# Fitting a nanobody to a helical face of a DUF6966 protein

A helical surface that mixes exposed hydrophobic side chains with charged ones poses a double problem: a binder has to cover the nonpolar patch while leaving the nearby charges paired or solvated. Here that surface belonged to a DUF6966 domain-containing protein from the Telluria group, and the binder was a nanobody. Structures and outcomes alike came from computational prediction, not from an assay.

Target sequence: MNEREQLSAIVQRMEVKLAQGHQDDWARLLHRARTLSAFDCSAAKGEILHYFGGAGSISDLQLDEEFSDLRTQLYTLCYGKRTTH

Starting nanobody: QVQLQESGGGLVQAGGSLRLSCTVSGRTSSIYILGWFRQAAGKGREFVAAMLWGDGTTYHTDSVKGRFTISKDSAKNTMYLQMNSLKPEDTAVYYCAHHDGGPYSTVLKVPINWGQGTQVTVSS

The predicted pose of the binder on its target:
Amino acid sequence: MNEREQLSAIVQRMEVKLAQGHQDDWARLLHRARTLSAFDCSAAKGEILHYFGGAGSISDLQLDEEFSDLRTQLYTLCYGKRTTH
Amino acid sequence: QVQLQESGGGLVQAGGSLRLSCTVSGRTSSIYILGWFRQAAGKGREFVAAMLWGDGTTYHTDSVKGRFTISKDSAKNTMYLQMNSLKPEDTAVYYCAHHDGGPYSTVLKVPINWGQGTQVTVSS
């Protein structure tokens, strides 16, 4: 599964959990990024990384263990190309 | 279904300009992306430029930054690609593309909708 497909799958699942947890603003931001990723995956990854910075970021959300695992996978996917050769 | 109609292609000398148009009809969601891809002979389709319709943010591949500008006319449901300082390597079939990501509540794959393409040929 290519990187675009991996990103889309992770984000789709996160969107569902965010909506169920009444985090509609975050669900909308991730949906926007996933929509962008179909055309420009690099730009989508860059925008997603901005969601992890600062107070009140997506890193601060307390939902469930599956969400926390998905969030870690998403960060690693978006950041990994910047730290691997 | 979404329908896309491109126009504005043609033959132009290097350094010249063209403006491509893409008119959108049919249903789409409130958040979607419209953009341009191009395909040179014997090559795959490559991303050129796009606009997220919700807030108008634009994206360009590096080779066209500063030369190509994407814009819209919402009243006409039309997206434009203004291509300036054209080079022979810009020669390709240019395709309008649409994608809306699908609904939040599912993992359904929503395919990119493609136009029929318009030929741009840049002579040296």

Residues are numbered sequentially along each chain, without an antibody numbering scheme.

In the starting model, target Phe39 was surrounded by the binder's Ile33, Phe37, Phe47, Ala50, Ala97, His99 and Ile112. The binder's CDR2 loop met the target's charged Arg32 and Glu47, while CDR3 reached target Gln12, His31 and Arg34. Each step made one mutation in the running best, which was replaced only when the variant was predicted to bind better.

## Step 1: G102R

The G102R variant was predicted to engage the target less strongly than the starting design did. Gly102 in CDR3 had hydrogen-bonded through its backbone to target His31, whereas arginine only grazed target His31 and Arg34. Contacts gained elsewhere did not compensate. Glycine may have allowed a close approach that a long, positive side chain hindered.

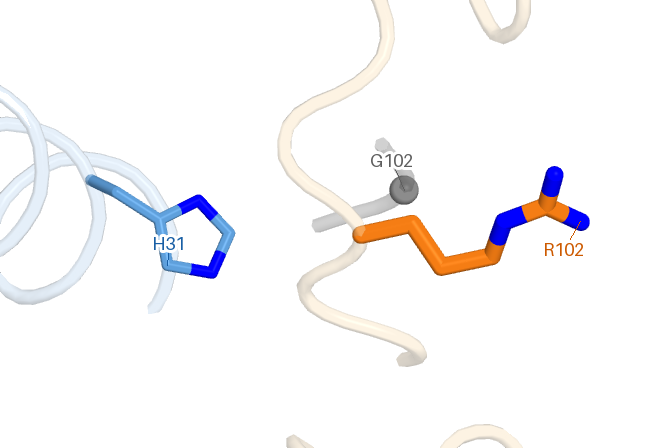
G102R beside target His31, with the old side chain in gray, the new one in orange and the target in blue. Each close-up shows one of several predicted models, with close polar atoms joined by dashes; a bond that most other predictions lack is treated as absent in the text.

## Step 2: I31V

With I31V, the nanobody was expected to bind less readily. Ile31 in CDR1 had rested against target Arg28 and His31, but valine, one carbon smaller, reached only His31. Binder Tyr59 also lost its contact with target Ala43 and its hydrogen bond to Glu47, so the cost may not have been purely local.

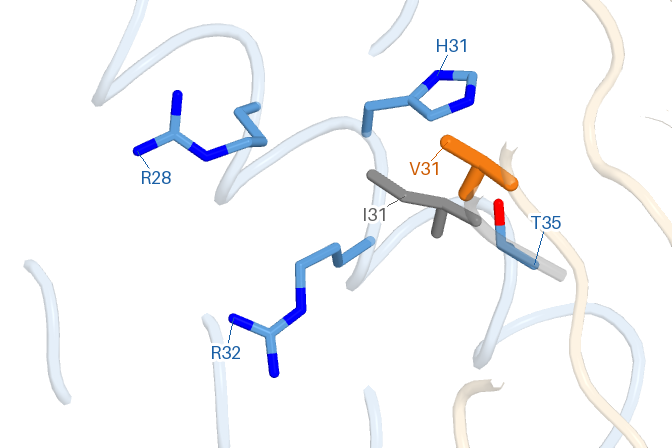
I31V with target Arg28, His31, Arg32 and Thr35.

## Step 3: D100F

D100F was computed to be highly unfavorable for binding. Asp100 in CDR3 had only brushed target His31 and Thr35, yet the phenylalanine variant could not be placed reliably on the target. Those faint contacts did not explain so large a loss.

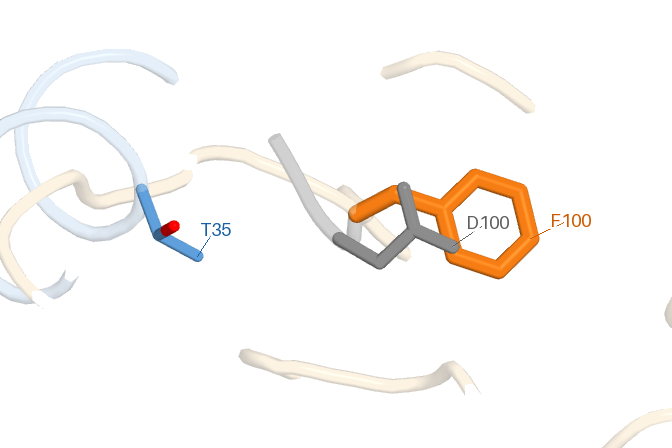
D100F laid onto the earlier design's pose, near target Thr35.

## Step 4: D55M

The D55M variant was modelled as engaging the target far less strongly than the running best did. Asp55 in CDR2 had formed a salt bridge with target Arg32, and with methionine no dependable complex emerged. A neutral side chain cannot balance arginine's charge, which suggested that the ion pair mattered.

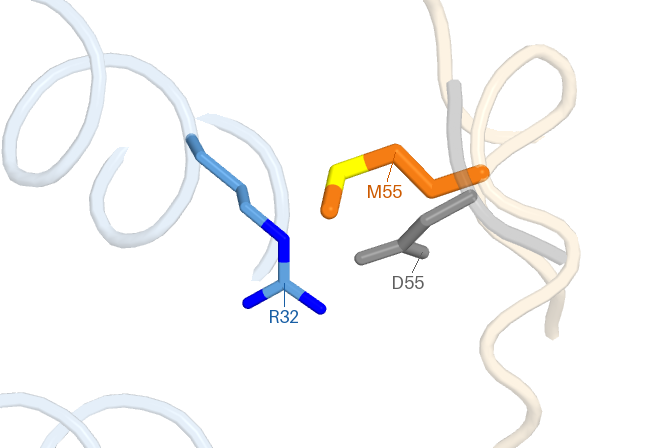
D55M superimposed on the earlier design's pose, with target Arg32.

## Step 5: H99F

Carrying H99F, the nanobody was predicted to bind much less readily. His99 in CDR3 had lain against target Thr35, Ala38 and Phe39, while the variant's placement was uncertain. Phenylalanine kept a flat ring but was larger and lacked histidine's nitrogens, so either fit or polarity could have been responsible.

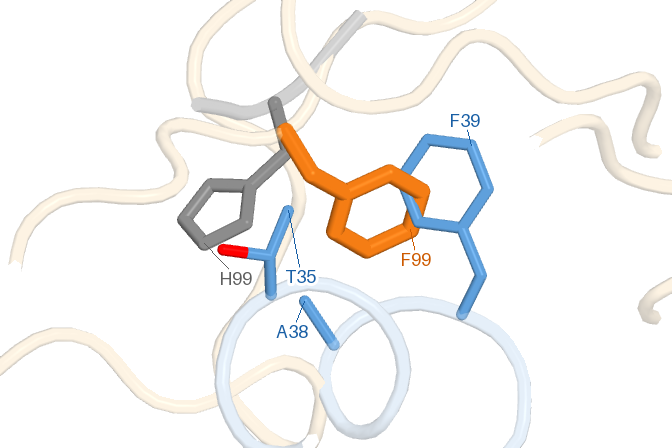
H99F overlaid on the earlier design's pose, with target Thr35, Ala38 and Phe39.

## Step 6: Y59R

Y59R was strongly unfavorable for predicted binding. Tyr59 in CDR2 had hydrogen-bonded to target Arg32 and Glu47 and leaned on Leu36, Ala43 and Glu47. Arginine could in principle have paired with that glutamate, but no convincing bound arrangement resulted. Losing the ring and adding positive charge near target Arg32 were both plausible causes.

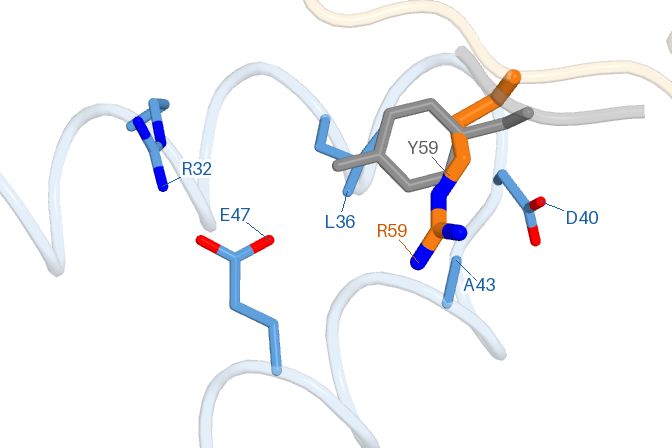
Y59R among target Arg32, Leu36, Asp40, Ala43 and Glu47.

## Step 7: Y104F

The Y104F variant was expected to hold the target far more weakly than the running best did. Tyr104 in CDR3 had packed against target His31, and removing just its hydroxyl left the binding geometry unresolved. That hydroxyl had shown no hydrogen bond to the target, so the contacts offered no clear explanation.

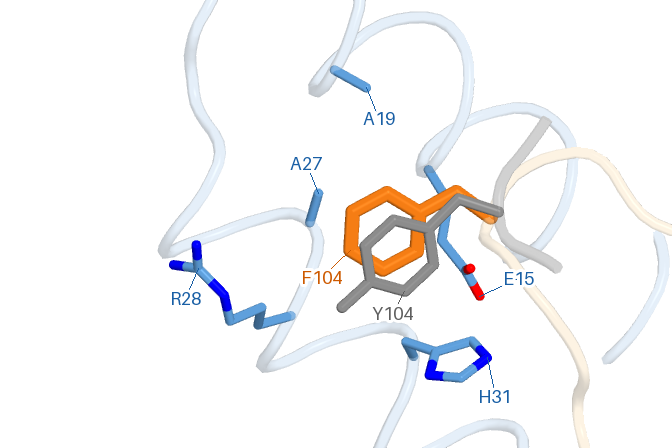
Y104F with target Glu15, Ala19, Ala27, Arg28 and His31.

## Step 8: L52F

With L52F, the nanobody was predicted to bind more readily. Leu52 in CDR2 had contacted target Arg32; phenylalanine kept that contact and extended to target Leu36. Binder Ile112 also gained contact with target Ala38. The broader ring probably covered more of the nonpolar surface between the arginine and the leucine. L52F was carried forward in the new running best.

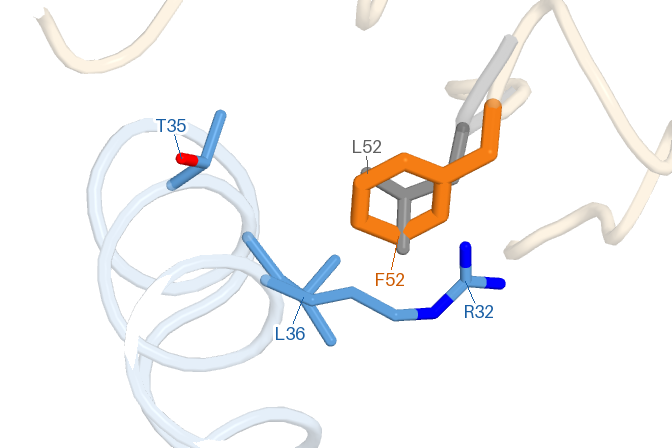
L52F against target Arg32, Thr35 and Leu36.

## Step 9: A97I

A97I was modelled as unfavorable for binding. At the base of CDR3, alanine and isoleucine both touched target Phe39. Binder Tyr32 gained contact with target His31, but binder Ile33 lost target Leu36 and binder Ile112 lost target Ala38. The branched side chain may have crowded the pocket around Phe39 and shifted its neighbors.

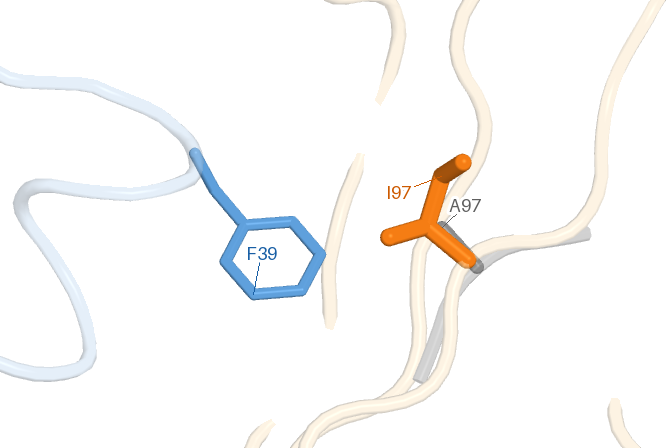
A97I next to target Phe39.

## Step 10: Y59L

The Y59L variant was computed to engage the target far less strongly than the running best did. Binder Tyr59 had covered target Leu36 and Ala43 and hydrogen-bonded to Glu47, while leucine retained only the Leu36 contact. Hydrophobicity alone seemed insufficient without the ring's reach and its polar tip.

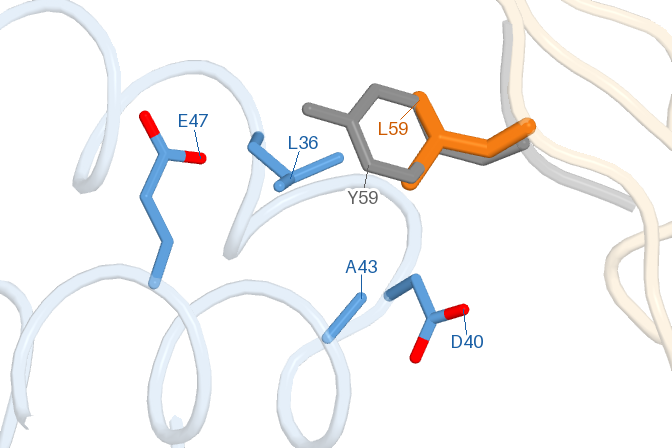
Y59L with target Leu36, Asp40, Ala43 and Glu47.

## Step 11: A97S

Bearing A97S, the nanobody was expected to bind much less readily. The methyl group of binder Ala97 had met target Phe39, and serine yielded no trustworthy placement. Burying a hydroxyl without a partner is costly. Together with A97I, this suggested that the position needed to be both small and nonpolar.

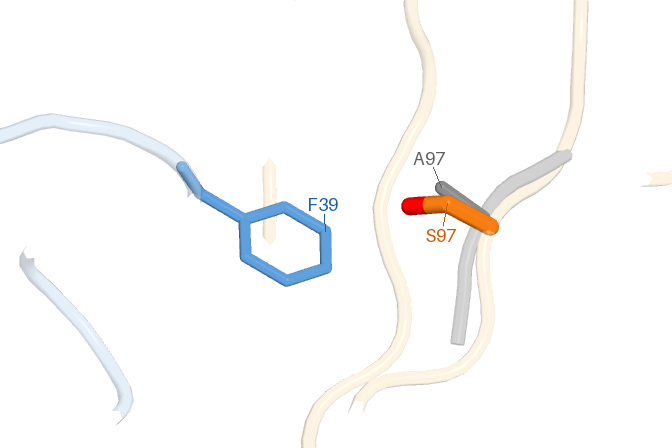
A97S laid onto the earlier design's pose, beside target Phe39.

## Step 12: Y59W

Y59W was unfavorable for predicted binding. Tryptophan lay against target Leu36, Ala43 and Glu47 but lacked tyrosine's hydrogen bond to Glu47. The setback was milder than those with arginine or leucine, consistent with an aromatic ring doing part of the work at binder position 59 and the hydroxyl adding to it.

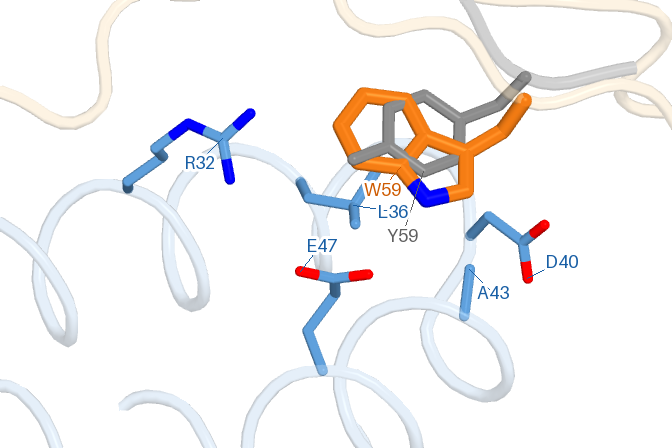
Y59W among target Arg32, Leu36, Asp40, Ala43 and Glu47.

## Step 13: V107L

The V107L variant was predicted to engage the target more strongly than the running best did. Val107 in CDR3 had only skimmed target Gln12, whereas leucine settled against Gln12, Arg13 and Val16. Its extra length apparently reached a patch formed by the target's valine and the carbon stems of those polar side chains. V107L joined L52F in the running best.

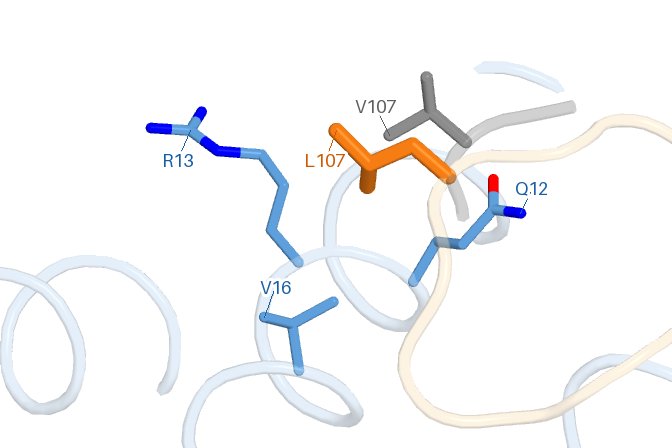
V107L against target Gln12, Arg13 and Val16.

## Step 14: L108T

With L108T, the nanobody was modelled as binding about as before. Leucine and threonine at this CDR3 position both made a backbone hydrogen bond to target Gln12, which probably explained the tolerance. New contacts from binder Ile31 to target Arg28 and His31, and from binder Tyr104 to target Glu15, brought no clear benefit. Leucine was retained.

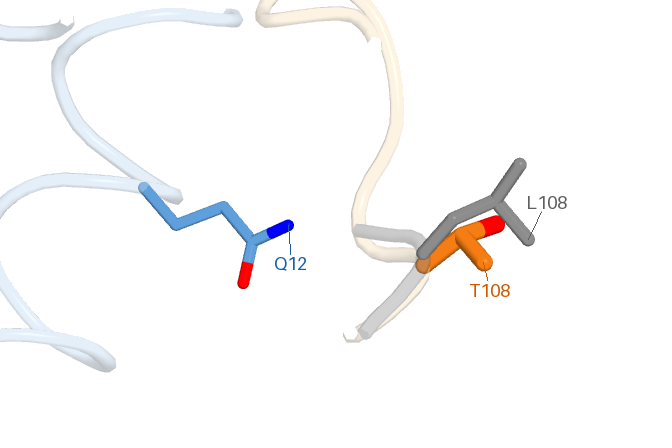
L108T beside target Gln12.

## Step 15: V110P

V110P was computed to be unfavorable for binding. Val110 in CDR3 had made no lasting target contact, and proline scarcely reached target Arg34. Elsewhere, binder Ile33 and Phe52 lost target Thr35, and binder Asp100 lost its backbone hydrogen bond to target His31, although binder Tyr32, Leu107 and Leu108 gained contacts. Proline's restricted backbone may have reshaped the loop and shifted the interface.

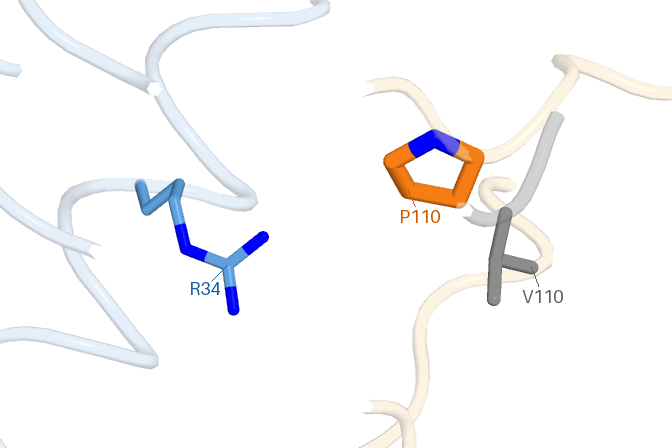
V110P near target Arg34.

## Step 16: I33W

The I33W variant was expected to engage the target far less strongly than the running best did. Ile33 in CDR1 had nestled against target Thr35, Leu36 and Phe39. With tryptophan, no well-defined complex was found, perhaps because the large indole could not fit at the center of the interface.

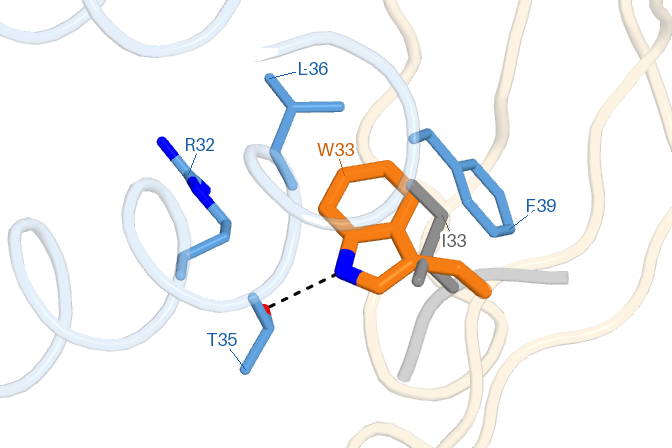
I33W with target Arg32, Thr35, Leu36 and Phe39.

## Step 17: I31D

Carrying I31D, the nanobody was predicted to bind about as readily as before. By this stage binder Ile31 made only glancing contact with target Arg32. Aspartate formed a salt bridge to that arginine, while binder Tyr59 lost its packing against target Glu47. The new pair may have added little because binder Asp55 already served Arg32. The mutation was not kept.

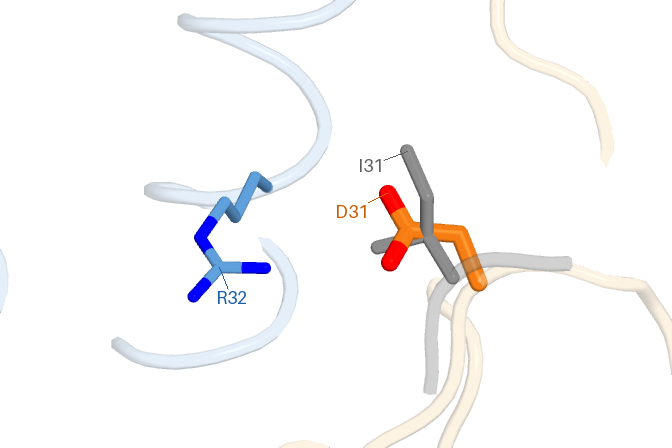
I31D beside target Arg32.

## Step 18: I33Q

I33Q was highly unfavorable for modelled binding. Where binder Ile33 had fitted against target Thr35, Leu36 and Phe39, glutamine left the nanobody without a reliable position. A polar amide probably suited this largely hydrophobic patch poorly. Taken with I33W, the result pointed to a need for a nonpolar side chain of moderate size.

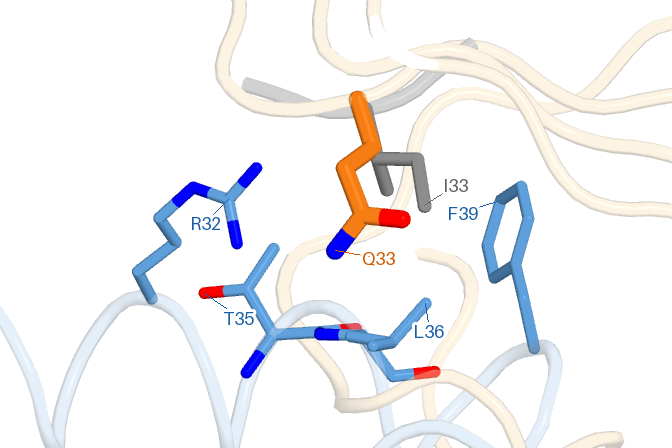
I33Q overlaid on the earlier design's pose, with target Arg32, Thr35, Leu36 and Phe39.

## The final design: L52F/V107L

The best design carried L52F/V107L and was predicted to bind far better than the starting nanobody, although confidence in its modelled interface was only moderate. Both mutations modestly enlarged a hydrophobic side chain that had more target surface within reach.

Final sequence: QVQLQESGGGLVQAGGSLRLSCTVSGRTSSIYILGWFRQAAGKGREFVAAMFWGDGTTYHTDSVKGRFTISKDSAKNTMYLQMNSLKPEDTAVYYCAHHDGGPYSTLLKVPINWGQGTQVTVSS

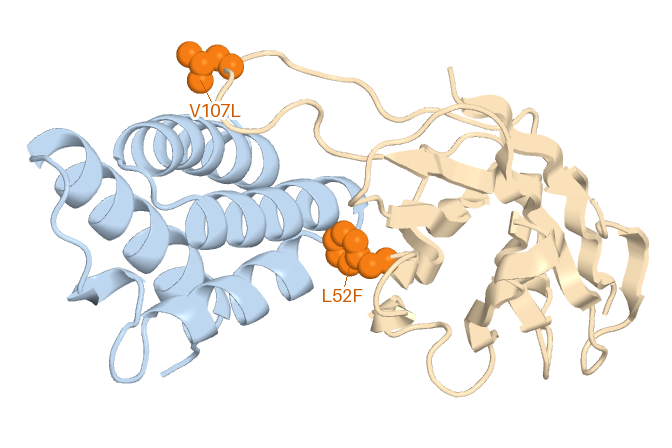
The final complex, with the target in pale blue, the binder in pale orange and the L52F/V107L side chains as orange spheres.

## What this target wants from a binder

The predictions favored a close-fitting, largely nonpolar pocket around target Phe39. Within it, the binder did best with medium-sized Ile33, small nonpolar Ala97 and histidine at position 99. Binder Phe37, Phe47, Ala50 and Ile112 completed the pocket but were not varied.

Beside that pocket, the models favored a negative charge at binder position 55 for target Arg32, an aromatic ring at 52 spanning target Arg32, Thr35 and Leu36, and tyrosine at 59 to combine packing with a hydrogen bond to target Glu47. In CDR3 they preferred Tyr104 against target Ala27 and His31, and Leu107 against target Gln12, Arg13 and Val16. Backbone hydrogen bonds also linked this loop to target Gln12, His31 and Arg34.

The predictions argued against added bulk or polarity at binder positions 33 and 97, and against replacing Asp55 or the tyrosines at 59 and 104. They also disfavored phenylalanine at 99 or 100, arginine at 102 and proline at 110, even where the original residue hardly met the target. Threonine at 108 and aspartate at 31 were tolerated without predicted gain, while valine at 31 was unfavorable in the starting design.